# Shaping a nanobody against the RhuM protein

A phenylalanine sits on a helix of the RhuM protein from Bacteroidales, in a neighbourhood that mixes greasy and basic side chains. This protein, or possibly one domain of it, was the target for a 121-residue nanobody.

Target: MKRGIIIIENKTVSVTGNEVWMTATEIAGLFHAGVPAVNAAIKAVRKSDVLNDYEVCRYMRLENGLHADVYALEIIIPIAFRLNTYCTHVFRRWWKTEKYGRKL

Starting nanobody: QVQLVESGGGLVQAGGSLRLSCTASGYGSGFDMMAWYRQAPGKERELVAAIILDRIILYADSVKGRFTISRDNTKNTVSLQMDSLKPEDTAVYYCNARRDDDDSYETYEFWGQGTQVTVSS

The two are predicted to dock like this:
Amino acid sequence: MKRGIIIIENKTVSVTGNEVWMTATEIAGLFHAGVPAVNAAIKAVRKSDVLNDYEVCRYMRLENGLHADVYALEIIIPIAFRLNTYCTHVFRRWWKTEKYGRKL
Amino acid sequence: QVQLVESGGGLVQAGGSLRLSCTASGYGSGFDMMAWYRQAPGKERELVAAIILDRIILYADSVKGRFTISRDNTKNTVSLQMDSLKPEDTAVYYCNARRDDDDSYETYEFWGQGTQVTVSS
Repeated sequence: MKRGIIIIENKTVSVTGNEVWMTATEIAGLFHAGVPAVNAAIKAVRKSDVLNDYEVCRYMRLENGLHADVYALEIIIPIAFRLNTYCTHVFRRWWKTEKYGRKL
Repeated sequence: QVQLVESGGGLVQAGGSLRLSCTASGYGSGFDMMAWYRQAPGKERELVAAIILDRIILYADSVKGRFTISRDNTKNTVSLQMDSLKPEDTAVYYCNARRDDDDSYETYEFWGQGTQVTVSS
């Protein structure tokens, strides 16, 4: 089963696969932010102990055969609020719509 | 013209408690995030606690289990209950609020002037 990847294209957010698990590099690509800024944001969010670390961070073998740390949506959302780029704004708008308006 | 006004700071003995409050005035009631930051002398400003979309709550590791953030959207107020205070918590505490403008794709961020918290040993 393929891990879920979030993609932003032309103000549209979509998710591939099933459950979202993204590397720091993939999150940096998603938000058009530097990998150092994403790593700093990940560190800050993980130090926030509201989330169970076992549920939101994993060390996983990727489809290319390499291993990497991957992060769940529960970490990616706060990262989008800590970074200020065009793509983080698009993501935050999408998240609000998915949670508040799409069924009503 | 949103203004954030903090209150509740002061001097307290180690082991004591304080409750900070921050009220937003003006017409900016739709904040996506409200947060508390702090800055100790000679250190960078750091996040202490945040509420995102009234659901996601973050705490700095150093305050976990001792501090509690809460938000009252009907009064546009965020509070920080600080228990079991330590000298290391001494800092200026700043209220922060953020709101996106989805038409302009701008993010508006507002800061309070800060309130001093001093914890004596």

Nothing was measured at the bench: the structures were modelled, and every outcome was judged from the computed interface. Residues are numbered sequentially along each chain, without an antibody numbering scheme. A script chose the mutations, and each variant was built on and compared with the best design so far, called the template. The first template was the starting nanobody, which had no reliable placement on the target.

## 1. Position 98

With R to Y at position 98, in CDR3, the binder was expected to bind less tightly. An aromatic ring replaced a flexible positive side chain, but neither version docked convincingly, so there were no contacts to explain the loss.

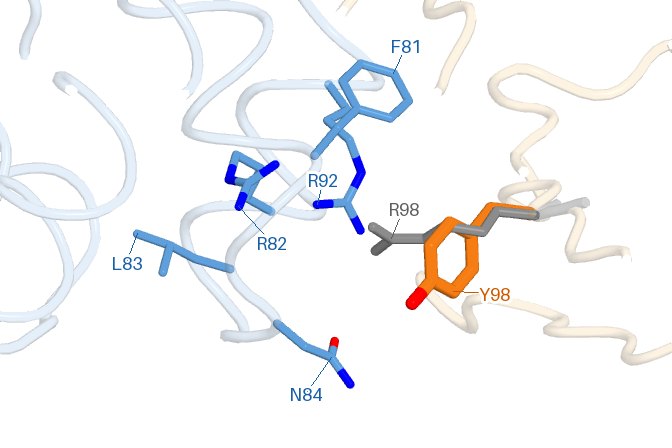
R to Y at binder position 98 is shown near target F81, N84 and R92, with the old side chain gray, the new one orange and target residues blue. Only one of the repeated predictions is pictured each time, with dashes for its possible hydrogen bonds; only those that persist from model to model count as bonds in the text.

## 2. Positions 105 and 106

The predicted binding outcome for Y to N at position 105 and E to M at position 106 was a loss. CDR3 gave up a ring and a negative charge together. The pose remained uncertain, and neither mutation could be singled out.

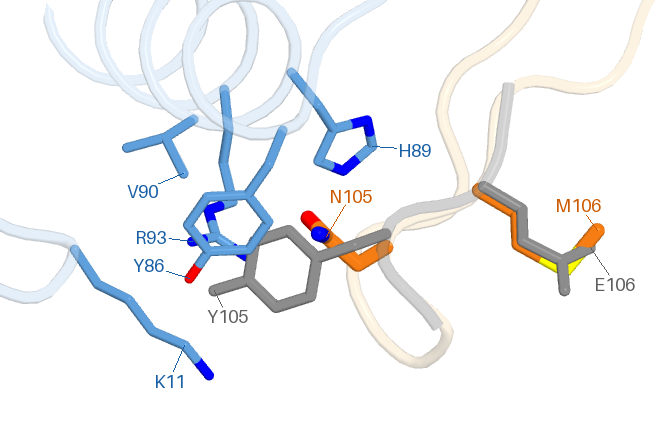
Y to N at 105 and E to M at 106 appear with target Y86, H89 and R93.

## 3. Positions 52 and 98

The modelled effect of I to L at position 52 and R to Y at position 98 was weaker engagement of the target. The CDR2 mutation only moved a branch in a hydrophobic side chain, and it did not rescue the tyrosine. No dependable pose emerged.

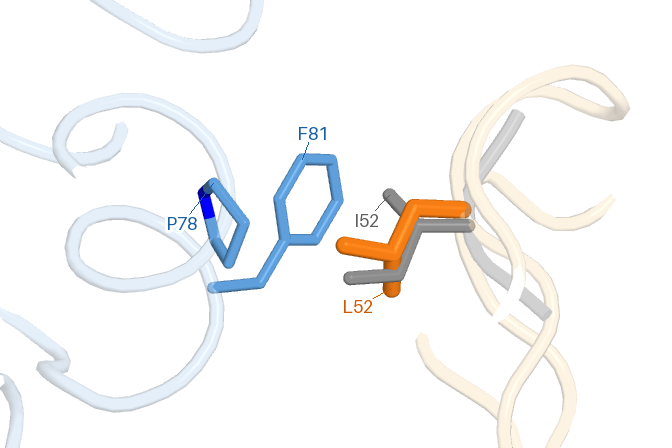
I to L at 52 is drawn beside target P78 and F81.

## 4. Position 106

E to R at position 106 was predicted to be about neutral for binding. Reversing a charge can matter greatly at an interface, but this CDR3 residue had no established partner in either form. The template stayed as it was.

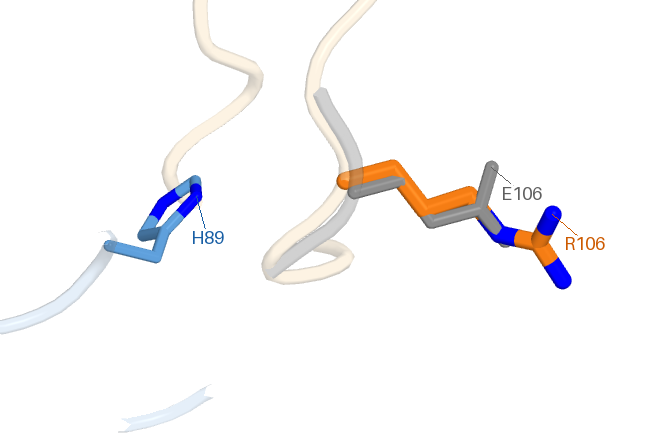
E to R at 106 is shown with target H89.

## 5. Positions 32 and 57

According to the prediction, the variant with D to T at position 32 and I to V at position 57 bound much like the template. Removing a CDR1 charge and trimming a CDR2 side chain left the nanobody without a settled position, and the starting sequence was kept.

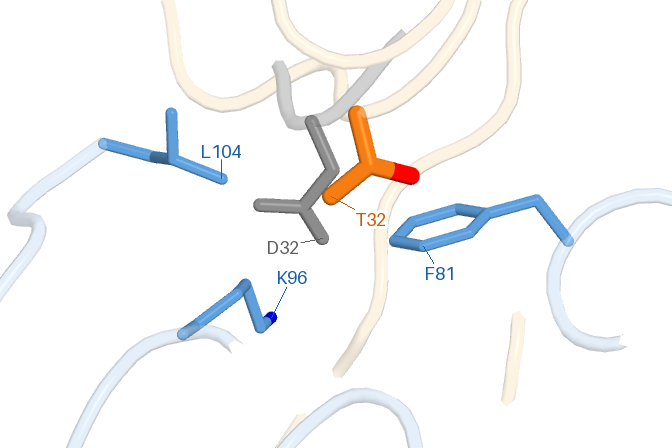
D to T at 32 appears alongside target F81 and K96.

## 6. Positions 98 and 107

With R to M at position 98 and T to L at position 107, the binder was expected to bind more tightly. A well-defined pose appeared for the first time. Both new CDR3 side chains lay against target F81, while L107 also contacted target R92 and made a backbone hydrogen bond to target N84.

Methionine and leucine probably gave the phenylalanine ring a better nonpolar cover than arginine and threonine could, though the credit could not be divided. Both went into the new template.

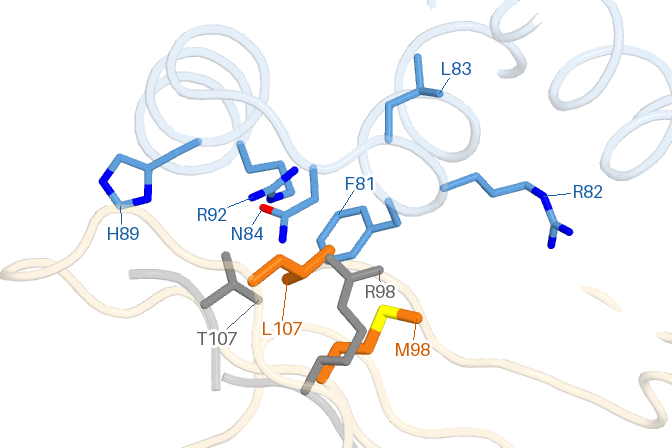
R to M at 98 and T to L at 107 are drawn with target F81, N84 and R92.

## 7. Position 53

The computed binding outcome for L to G at position 53 was a gain. The CDR2 leucine had rested on target F81, W95 and K96, whereas glycine only grazed W95. Its neighbours, however, found new partners: binder I52 and I56 reached target W95, and binder L58 gained target P78 while losing L51.

The leucine may have propped the loop away from the surface, or glycine may have allowed a better backbone turn. G53 was carried forward.

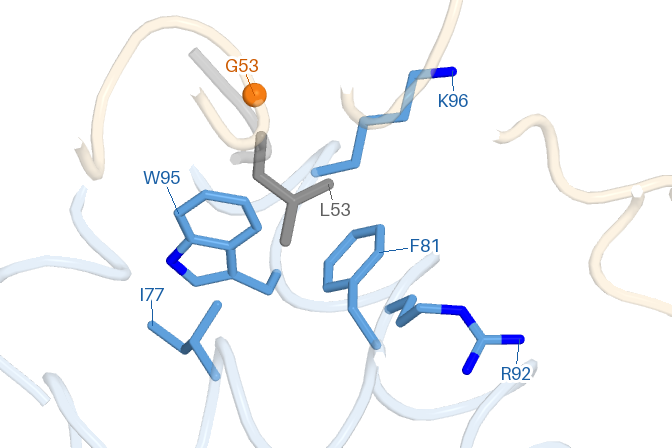
L to G at 53 is shown among target F81, W95 and K96.

## 8. Positions 100 and 105

The predicted effect of D to Y at position 100 and Y to G at position 105 was a large loss of engagement. In the template, binder D100 had hydrogen-bonded to target H89 and formed a salt bridge with R92, while binder Y105 leaned on target Y86 and H89. With both the carboxylate and that ring gone from CDR3, the pose became unreliable. Either loss could have been responsible.

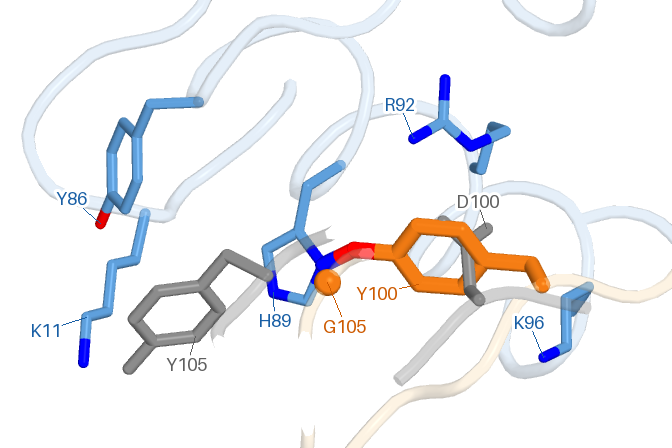
D to Y at 100 and Y to G at 105 appear with target Y86, H89 and R92.

## 9. Positions 32 and 55

D to S at position 32 with R to G at position 55 was predicted to be strongly detrimental to binding. Binder D32 had touched target F81 and paired with K96. Binder R55 had lain along target W95 and hydrogen-bonded to its backbone. Serine could not supply the charge, nor glycine the reach, and the variant no longer docked convincingly. The pair was discarded.

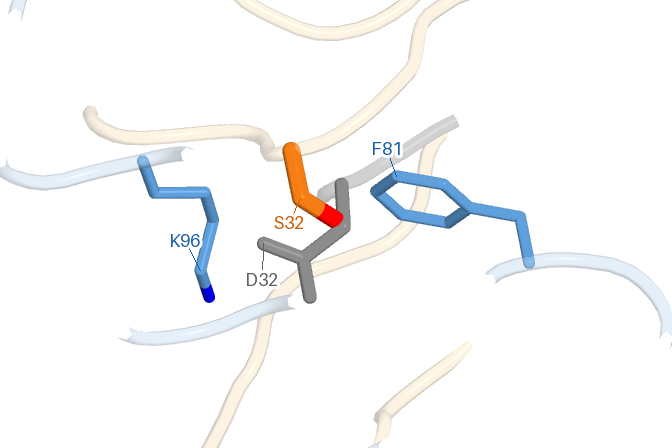
D to S at 32 is drawn next to target F81 and K96.

## 10. Positions 56 and 105

According to the prediction, the variant with I to L at position 56 and Y to F at position 105 bound better than the template. Leucine kept target I77 and W95 but let go of P78, and phenylalanine met target Y86 and H89 just as tyrosine had.

The new contacts arose elsewhere. Binder D32 formed a salt bridge with target R93, binder D100 settled against that same arginine, and binder R55 hydrogen-bonded to the backbone of target E98. A small reseating of the loops may explain the gain. Both mutations entered the template.

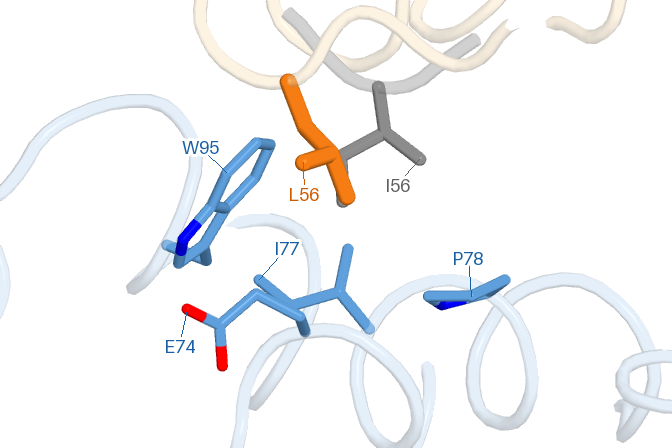
I to L at 56 is shown with target I77, P78 and W95.

## 11. Positions 56 and 59

With L to Y at position 56 and Y to M at position 59, the binder was expected to bind more tightly. Tyrosine retained leucine's packing on target I77 and W95, extended to E74, and hydrogen-bonded to the E74 backbone. Binder I52 gained target I77, although binder R55 lost its hydrogen bonds to the target backbone.

Residue 59 only brushed target D49 and V50 in either form, which made the tyrosine the likelier contributor. Both mutations were kept.

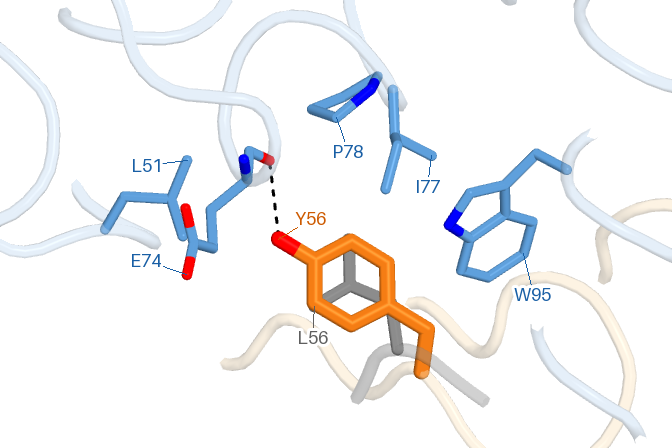
L to Y at 56 appears beside target E74, I77 and W95.

## 12. Position 56

The predicted binding outcome for Y to I at position 56 was a large loss. Isoleucine, the starting residue, held target I77 and W95 and added P78, but lost all contact with E74. The framework shifted too: binder E44 lost its salt bridge to target K47, and binder L47 left target S48 and V50. A new hydrogen bond from binder K64 to the target D49 backbone did not compensate. Tyrosine therefore seemed to help seat the whole nanobody.

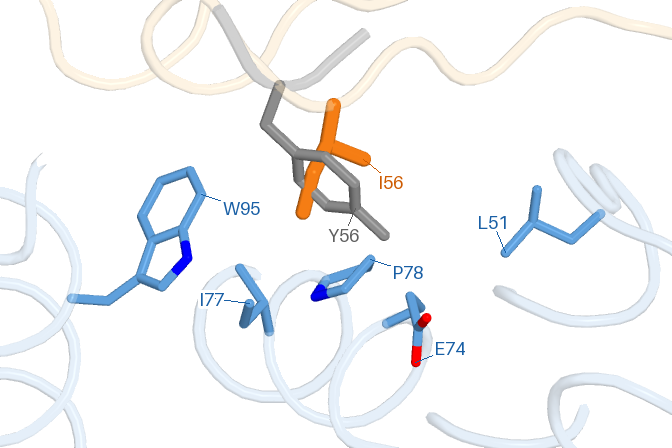
Y to I at 56 is drawn with target E74, I77, P78 and W95.

## 13. Position 56

The modelled effect of Y to H at position 56 was much weaker engagement of the target. Histidine kept the hydrogen bond to the target E74 backbone and the packing on E74, I77 and W95, so the contacts did not explain the drop. Perhaps its smaller, more polar ring suited this greasy patch poorly. Taken with leucine and isoleucine, this suggested that the position favored a large ring and a hydrogen-bond donor together.

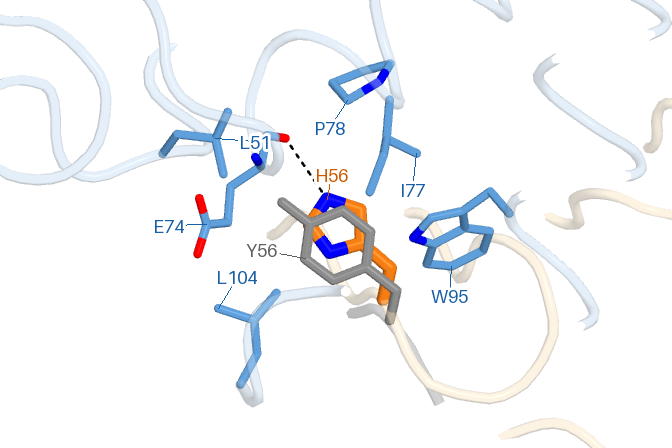
Y to H at 56 is shown against target E74, I77 and W95.

## 14. Positions 32 and 105

D to I at position 32 with F to Y at position 105 was predicted to harm binding severely. Isoleucine touched target F81 and R92 but could not keep aspartate's salt bridges to R93 and K96. Binder D100 also lost its packing on target R92 and R93 and its backbone hydrogen bond to R93. Tyrosine met target Y86 and H89 as phenylalanine had, so the missing charge was the more plausible, though unproven, cause.

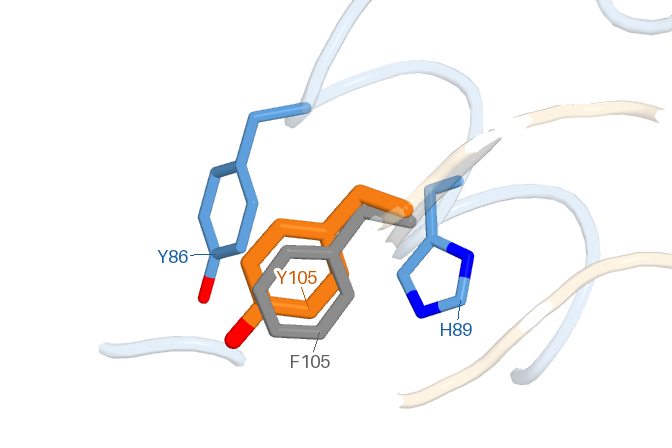
F to Y at 105 appears with target Y86 and H89.

## 15. Positions 54 and 98

According to the prediction, the variant with D to S at position 54 and M to F at position 98 bound far worse than the template. Residue 54 had no lasting target contact either way. Phenylalanine made only glancing contact with target F81, where methionine had packed properly, and binder D100 lost its packing on target R92.

A rigid ring may fit position 98 poorly, in keeping with the earlier tyrosine, although an indirect effect of the serine remained possible.

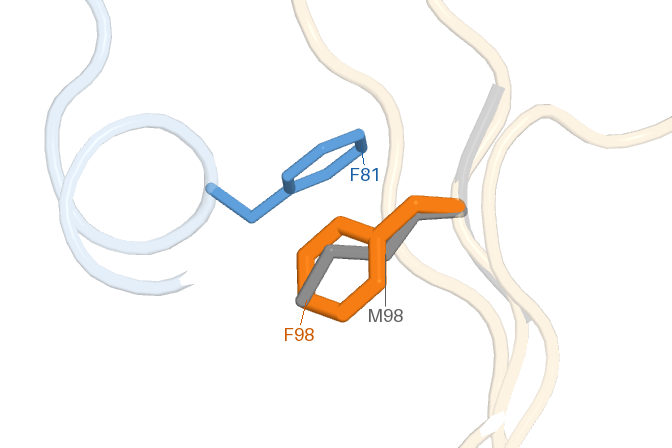
M to F at 98 is drawn beside target F81.

## 16. Positions 58 and 101

With L to H at position 58 and D to R at position 101, the binder was expected to bind far less tightly. Binder L58 had nestled among target V50, L51 and P78, while binder D101 only skimmed target H89. The variant had no trustworthy pose. A polar ring in a hydrophobic patch and a positive charge near a basic helix were both reasonable suspects.

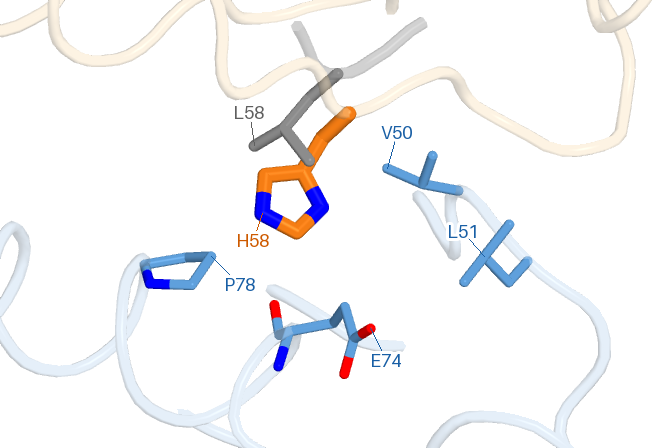
L to H at 58 is shown among target V50, L51 and P78.

## 17. Positions 101 and 105

The computed binding outcome for D to E at position 101 and F to L at position 105 was a loss. Glutamate stayed at the fringe of target H89, and leucine still met target Y86 and H89, so the contacts gave no clear reason. A flat ring may have matched those target rings better than leucine did, but the longer acid could also have contributed.

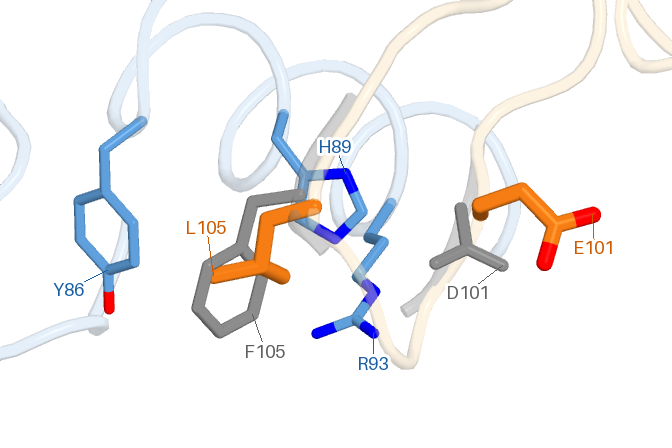
D to E at 101 and F to L at 105 appear with target Y86, H89 and R93.

## 18. Position 100

The predicted effect of D to Y at position 100 was a large loss of engagement. Binder D100 had packed against target H89, R92 and R93, with a hydrogen bond to H89, a salt bridge to R92 and a backbone hydrogen bond to R93. This time the tyrosine came alone, and it was enough to unsettle the pose. The basic cluster apparently favored a compact acid over a bulky neutral ring.

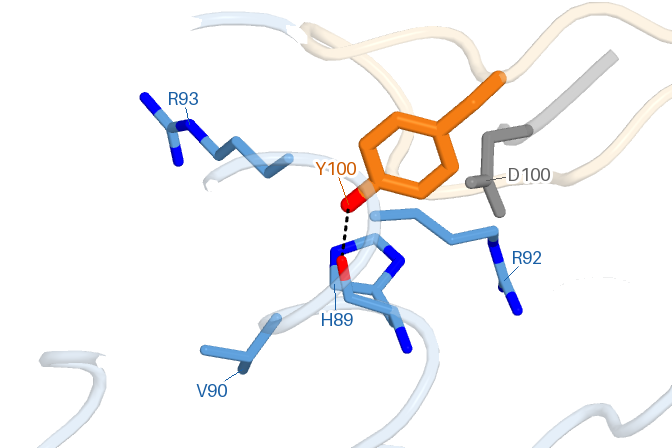
D to Y at 100 is drawn with target H89, R92 and R93.

## 19. Positions 55 and 56

R to Y at position 55 with Y to I at position 56 was predicted to be strongly detrimental to binding. Binder R55 had hardly reached target Y100, whereas the new tyrosine hydrogen-bonded to target W95 and lay against W95 and K99. Isoleucine, however, again lost target E74. The salt bridges from binder D32 to target R93 and binder E44 to target K47 disappeared, as did binder L47's contact with target S48. A tyrosine next door evidently could not replace the one at 56.

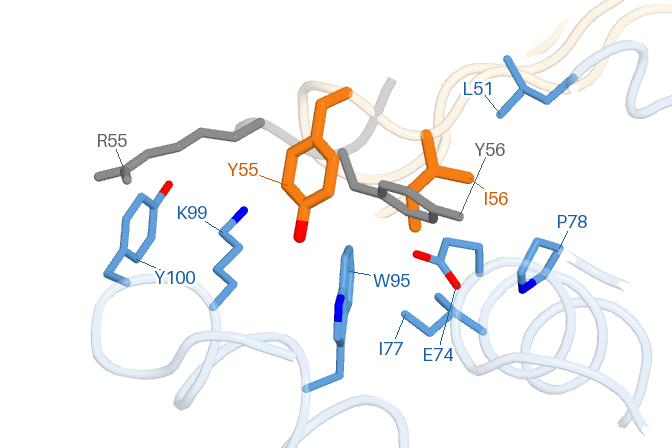
R to Y at 55 and Y to I at 56 are shown with target E74, I77, W95 and K99.

## What this target wants

The best design was variant 11, which carried G53, Y56, M59, M98, F105 and L107. It had a confident modelled interface and was predicted to bind far better than the starting nanobody.

Final nanobody: QVQLVESGGGLVQAGGSLRLSCTASGYGSGFDMMAWYRQAPGKERELVAAIIGDRYILMADSVKGRFTISRDNTKNTVSLQMDSLKPEDTAVYYCNAMRDDDDSFELYEFWGQGTQVTVSS

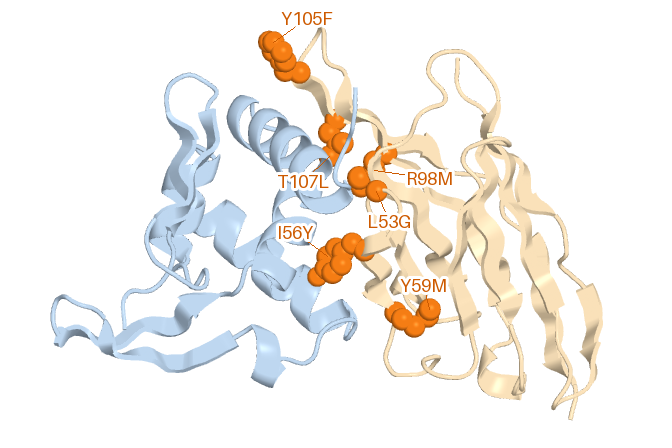
The whole final complex is shown with the target pale blue, the binder pale orange and side chains that differ from the start as orange spheres.

The predictions favored a nonpolar cover for target F81, supplied by binder M33, I52, M98 and L107. Beside it they favored glycine at 53, apparently letting CDR2 settle, and tyrosine at 56, lying on target I77 and W95 and reaching the E74 backbone. Binder L58 covered target V50, L51 and P78, and binder F105 met target Y86 and H89.

Along the basic helix, the predictions favored acids: binder D32 paired with target R93 and K96, D100 with R92 and H89, and D102 with R93 and H89. Binder E106 and the L107 backbone hydrogen-bonded to target N84. Framework residues E44, L47 and D61 contacted the target from K47 to V50, though they were never varied and D61 sat close to the like charge of target D49.

The clearest things to avoid, on these predictions, were isoleucine or histidine at 56, tyrosine at 100 and a return to leucine at 53. More tentatively, since the evidence came from paired mutations or uncertain poses, the models argued against rings at 98, a polar residue at 58, a nonaromatic residue at 105 and removing the charge at 32.